# Designing a minibinder for the TRX domain of a SPATA20-like protein

At the center of this site sat an isoleucine, on a helix that also carried an aspartate and a lysine. The target was the spermatogenesis-associated protein 20-like TRX domain-containing protein, and the binder was a helical miniprotein of 64 residues.

Target sequence: MPNRLAKETSPYLLQHAENPVDWYPWGEEATSLARLRNKPILLSIGYSACHWCHVMERESFEDHTVAALMNELFVNVKVDREERPDIDQIYMKAVQAMTGGGGWPLTAFLTPEGTPFYGGTYFPPVPHQGIPSFTQVLRAAADAYKTRPDDVRGPGRKVISSNQKSICSDKGN

Starting binder: SPYIREMEEFFQLLRRFMTEEEMRRFLRAFRERARNAGSEEEIFRIFMQLFFRFFMEAQARRRQ

This is the structural model for those sequences.
Amino acid sequence: MPNRLAKETSPYLLQHAENPVDWYPWGEEATSLARLRNKPILLSIGYSACHWCHVMERESFEDHTVAALMNELFVNVKVDREERPDIDQIYMKAVQAMTGGGGWPLTAFLTPEGTPFYGGTYFPPVPHQGIPSFTQVLRAAADAYKTRPDDVRGPGRKVISSNQKSICSDKGN
Amino acid sequence: SPYIREMEEFFQLLRRFMTEEEMRRFLRAFRERARNAGSEEEIFRIFMQLFFRFFMEAQARRRQ
């Protein structure tokens, strides 16, 4: 079954339409679902000519076990940086601030309100030279979202009625 | 301080993608929420939460 990217026009997004990952394009459907289900967003940004973006797709996004985990823990959003340079620039800056590095593929974990709390770039399918596997990253990000105090919380009401707290930093909330 | 530098960099980036009115609303909300903050770290957290909220709202309005 193709995911929602099948309705897009970007060749990069269409390339991912048959992934077992339930990819959403950037938009209200994804963010509303994240709020409703109290799930973090996994934002993945790349482009058609990006070699490591395609490597990560083959290694992780086409793997049914990895995709099942992604679909369970997150609302998964895919962005083509050439289509949305505004989203690319904003979230690249945030990941650079959190990690000290940047590049594509960009991987960011967001609250339903769009605030990044964890992120990086490429993650391998198995741990390698101090880099965690993608599934380790997925579980760590989901745990960080669930165990955070009030500053990283569920949908809607908390954003409006309570103090908004930090995005995820190296402090681990 | 690193927090202030980071906020300035994000603010300059925001100016590229938001109208003057949107920027004014952002700054007003930030000043209100940060009024009783006790540290630069807390101020940074408030800034970032509001930054992404206003960015997301502005993007939703500009569906074209």

That isoleucine was the target's Ile90, and the binder's first and third helices both lay against it. Every structure here was predicted, and every effect came from a computed assessment of the interface rather than a measurement.

## The rim of the interface

We began with F44Y+R63E. The binder's Phe44 had no steady contact, and its Arg63 grazed the target's Trp26. Applied to the starting design, the pair was predicted to favor binding. Tyr44 brushed the target's Ala97, while Glu63 sat near the like-charged Glu28, which hardly explained the gain. The binder's Gln49 did acquire a hydrogen bond to the backbone of the target's Arg153. This variant became the current lead.

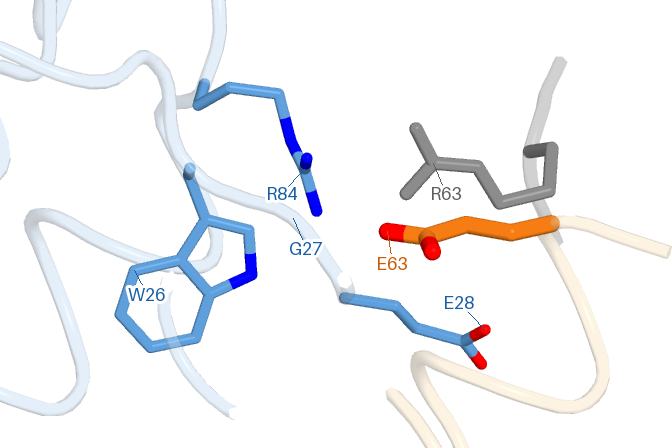
R63E beside the target's Trp26, Gly27, Glu28 and Arg84, with the old side chain gray, the new one orange and target residues blue. In every panel, a dashed line is a polar contact in that particular model; some don't hold up in repeat predictions, and the text doesn't count them.

Next came E6I+E9K+F17Y+M56L. On the target, Glu6 had grazed Ala97, Glu9 had formed a salt bridge with Lys93, Phe17 had rested on Asp86 and Ile90, and Met56 on Trp26. After these mutations, the binder was expected to bind more loosely. Ile6 and Tyr17 added contacts and Leu56 stayed on Trp26, but Lys9 let go of Lys93. Removing two acids near that lysine plausibly outweighed the additions.

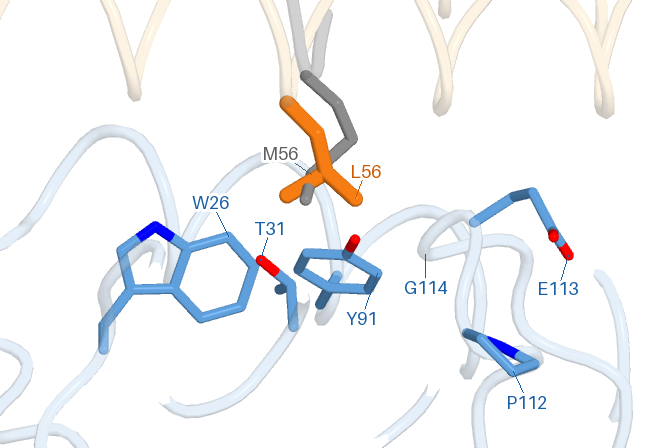
M56L near the target's Trp26, Tyr91 and Gly114.

N36G changed a binder loop residue with no steady target contact. Placed in the current lead, it left predicted binding where it was. The glycine made no contact either, and we kept the lead.

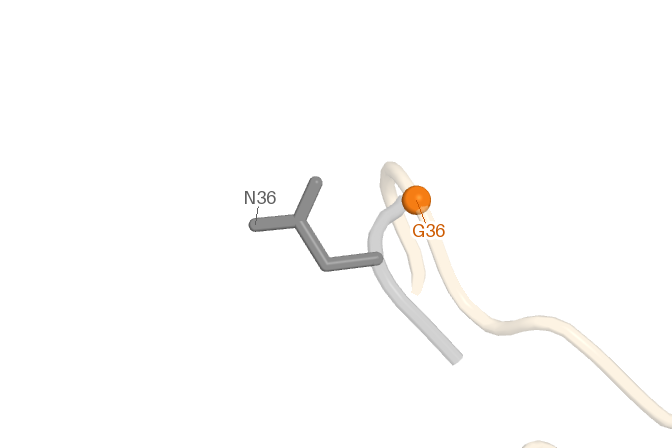
N36G, with no target residue near enough to draw.

E8K reversed a charge on the first helix, where Glu8 had no regular partner on the target. All told, this variant was modelled to bind no differently. Lys8 also found no partner, which probably explained why its charge mattered so little.

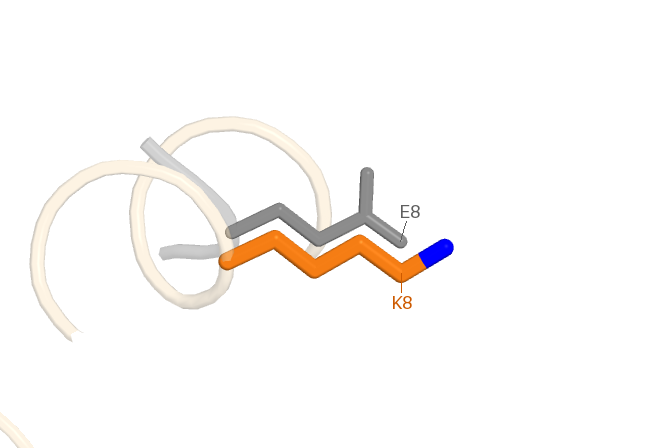
E8K, with no target residue within drawing range.

## Around the central helix

L13R+F52L changed two hydrophobic residues. The binder's Leu13 had covered Ile90 and Lys93, while its Phe52 had reached Ile90, Tyr91 and the target loop from Gly114 to Pro116. In this variant, the predicted association was far weaker than in the current lead. No reliable bound arrangement emerged. A charge beside Ile90 or a smaller side chain at 52 could each have been responsible.

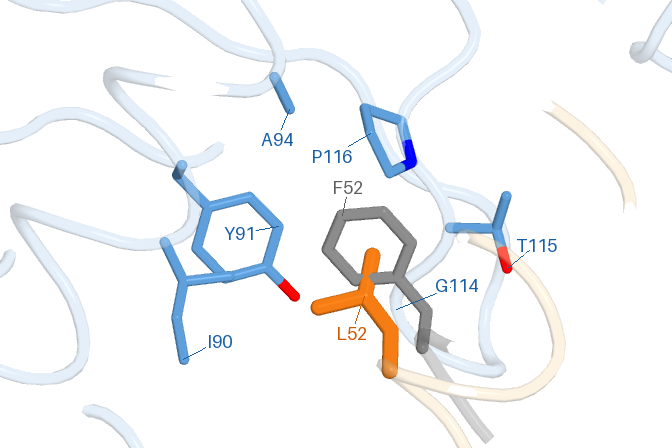
F52L among the target's Ile90, Tyr91, Ala94 and Gly114 to Pro116.

For F10D+M48V, the binder's Phe10 had lain on the target's Lys93 and Ala94, and its Met48 on Pro155. The computed result was weaker binding. Valine still reached Pro155, and Asp10 formed a salt bridge with Lys93. That bridge was perhaps poor compensation for losing a ring against nonpolar surface.

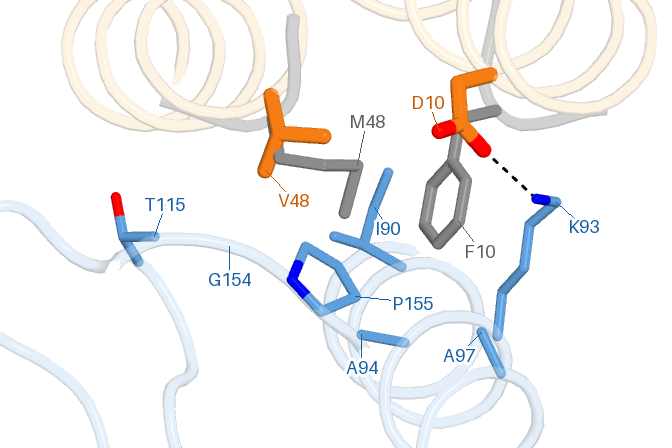
F10D+M48V with target residues including Lys93, Ala94 and Pro155.

Then came E8K+N36G+Q59I+A60R. The first two positions had no steady contacts; Gln59 had hydrogen-bonded to the target's Arg84 and Asp86, and Ala60 had just reached Glu28. Applied to the current lead, the set was predicted to favor binding. Ile59 made only light contacts, but Arg60 formed a salt bridge with Glu28, and the binder's Glu6 and Glu41 paired with Lys93 and Arg157. Since E8K and N36G had been neutral alone, the benefit likely came from the other two. All four were carried forward.

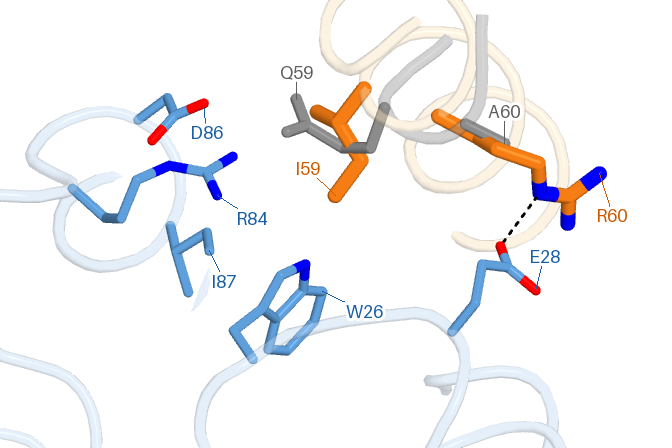
Q59I+A60R near the target's Trp26, Glu28, Arg84, Asp86 and Ile87.

F10Y+F55L altered two binder rings: Phe10, on the target's Lys93, Ala94 and Ala97, and Phe55, on Ile90. With both mutations, the binder was expected to bind much more loosely. Tyr10 hydrogen-bonded to the backbone of Ala94 but lost its packing against both alanines. Leu55 kept Ile90, while the binder's Leu13 slipped off it. Poorer hydrophobic packing was the likely cost.

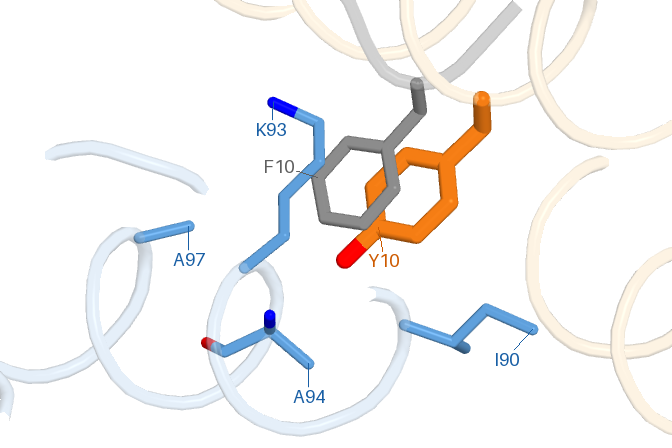
F10Y beside the target's Ile90, Lys93, Ala94 and Ala97.

R16K replaced a binder arginine that only skimmed the target's Gln89. In the current lead, it left modelled binding essentially unchanged. Lysine kept the charge and the same glancing contact, so the two seemed interchangeable. We retained Arg16.

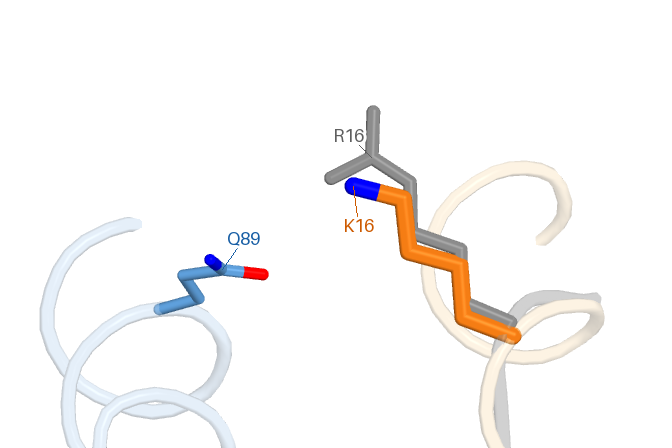
R16K next to the target's Gln89.

## The flanking charges and loops

In E6M+E41G+Q49N+R60L, the binder's Glu6, Glu41 and Arg60 had formed salt bridges with Lys93, Arg157 and Glu28 respectively, and Gln49 had brushed Thr115 and Val152. Overall, this variant was predicted to bind far more weakly. Met6 rested on the target's Ala97 and Leu60 on Gly27, while Asn49 touched lightly and Gly41 had no steady contact. All three bridges were gone, and their combined loss probably mattered.

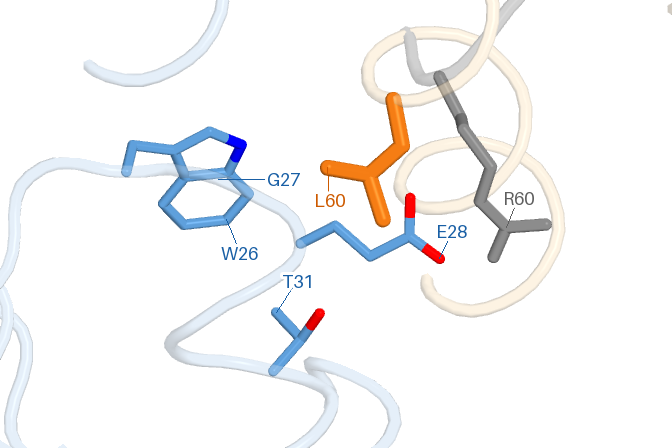
R60L near the target's Trp26, Gly27, Glu28 and Thr31.

Q49Y+F52V changed that lightly engaged Gln49 together with Phe52, which spanned the target's Ile90, Tyr91 and adjoining loop. The modelled association was much weaker than in the current lead. The binder had no dependable placement. Valine may have been too short to span that surface, as leucine may have been earlier, though the bulky tyrosine could also have interfered.

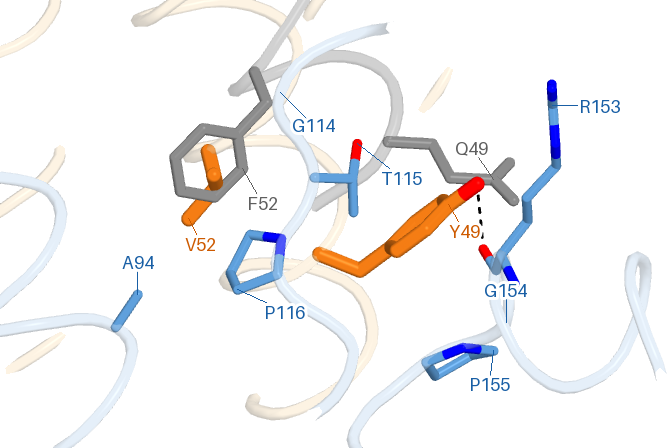
F52V+Q49Y with target residues including Ala94, Thr115, Pro116 and Arg153.

Q49E+F55R put charges where the binder's Gln49 had skimmed Thr115 and Val152 and its Phe55 had covered Ile90. The calculation gave far weaker binding. Again the complex could not be modelled with confidence. Arginine would be a poor partner for an isoleucine, but its effect could not be separated from the glutamate's.

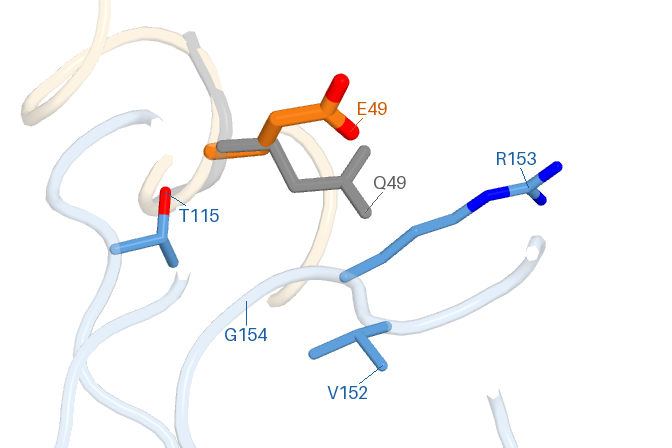
Q49E laid onto the earlier design's pose, near the target's Thr115 and Val152 to Gly154.

## The surface around Ile90

With F10M+F51H, we returned to the binder's Phe10, on Lys93, Ala94 and Ala97, and also changed Phe51, on Ile90. Applied to the current lead, the pair was predicted to disfavor binding strongly. Met10 held only Lys93, His51 scarcely reached Ile90, and the binder's Glu6 lost its salt bridge. Reduced cover over the alanines and a polar ring near Ile90 may both have contributed.

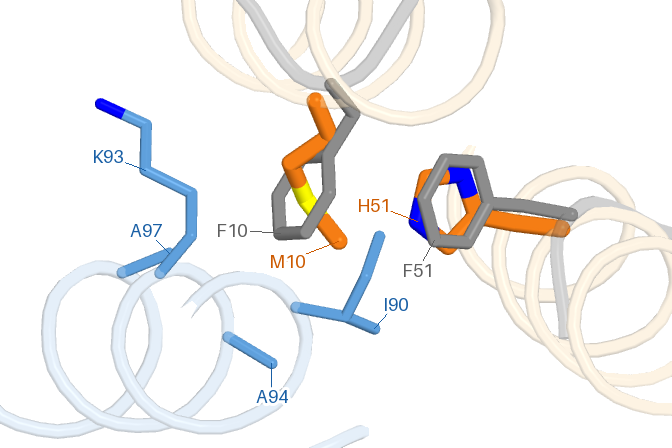
F10M+F51H beside the target's Ile90, Lys93, Ala94 and Ala97.

F51M changed that same Ile90 contact on its own. After this mutation, the binder was expected to bind more tightly. Met51 itself had no steady target contact, but the binder's Leu14 now reached Ile90, Phe17 reached Gln89, and Phe52 reached Ala94. A flexible, nonpolar side chain perhaps let its neighbors settle closer. This became the current lead.

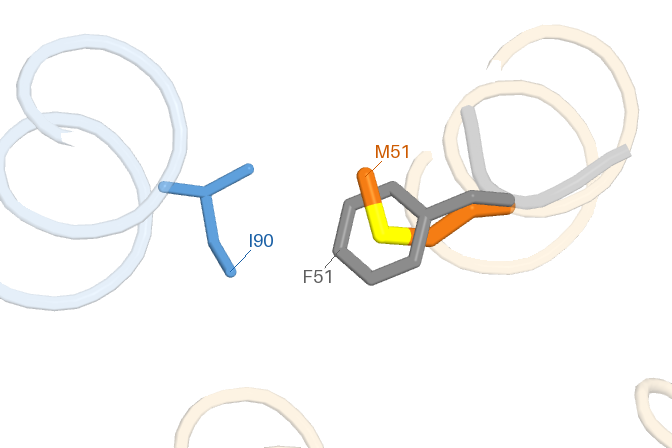
F51M near the target's Ile90.

Next was Q49P+M56L. In this lead, Gln49 hydrogen-bonded to the backbone of the target's Asp150, and Met56 lay on Trp26 and Gly114. Together, the mutations shifted predicted binding favorably. Pro49 only brushed Thr115 and Val152, Leu56 kept both contacts, and the binder's Ile59 moved from Trp26 onto Asp86. The contacts offered no clear explanation. Both mutations were kept, and leucine at 56, also present in an earlier setback, was evidently tolerable here.

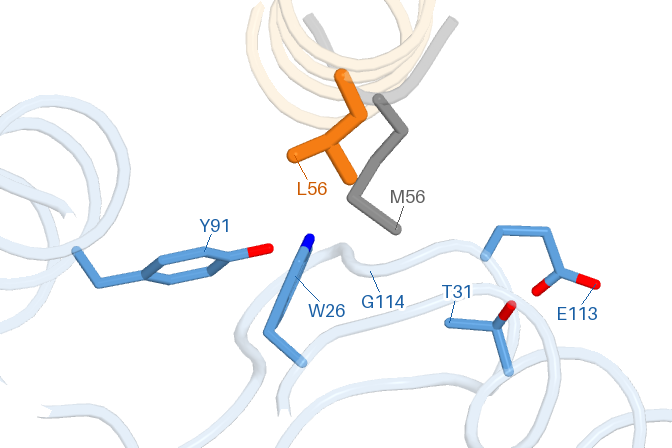
M56L among the target's Trp26, Thr31, Tyr91, Glu113 and Gly114.

L13M replaced the binder leucine lying across Gln89, Ile90 and Lys93. All told, this variant was predicted to bind far more weakly. Methionine touched the same three target residues, so the contacts did not account for the drop. Leucine's branched shape may simply have fitted better.

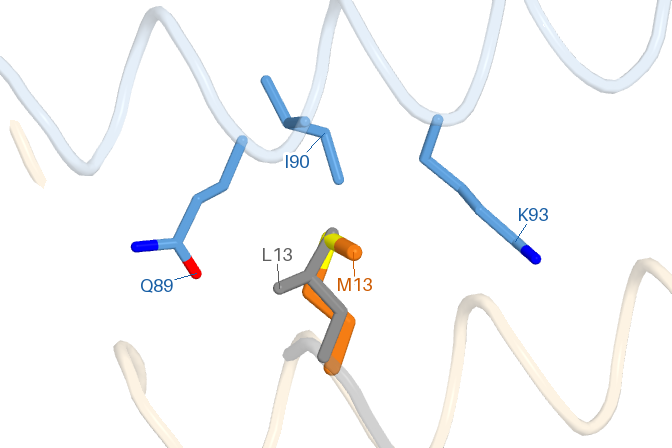
L13M against the target's Gln89, Ile90 and Lys93.

## What the target asked of a binder

The best design was the Q49P+M56L variant, which carried E8K+N36G+F44Y+Q49P+F51M+M56L+Q59I+A60R+R63E relative to the start. It was predicted to bind far better than the starting design, with a confidently modelled interface.

Final binder: SPYIREMKEFFQLLRRFMTEEEMRRFLRAFRERARGAGSEEEIYRIFMPLMFRFFLEAIRRREQ

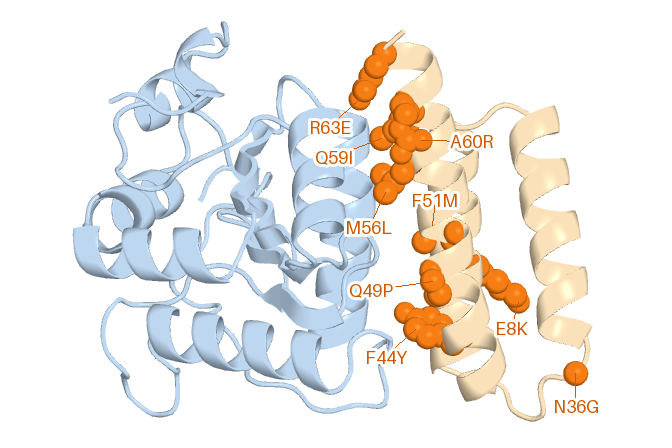
The final complex, with the target pale blue, the binder pale orange and side chains that differ from the start as orange spheres.

The predictions favored a hydrophobic cover over the target's Ile90 and Ala94, built from the binder's Phe10, Leu13, Phe52 and Phe55. Methionine was preferred to phenylalanine at 51, where it touched Ile90 in the final model, and Leu56 sat against the target's Trp26.

Around that center, they favored complementary charges: the binder's Glu6 and Glu9 facing Lys93, Arg60 facing Glu28 and, in the final model, Glu63 facing Arg84. Binder positions 8, 16 and 36 tolerated the changes tried.

They argued against shrinking the three phenylalanines or making them polar, placing charges against Ile90, and stripping away the salt bridges. Most of those warnings came from combined mutations. The one isolated warning was at Leu13, where even methionine was predicted to weaken binding sharply.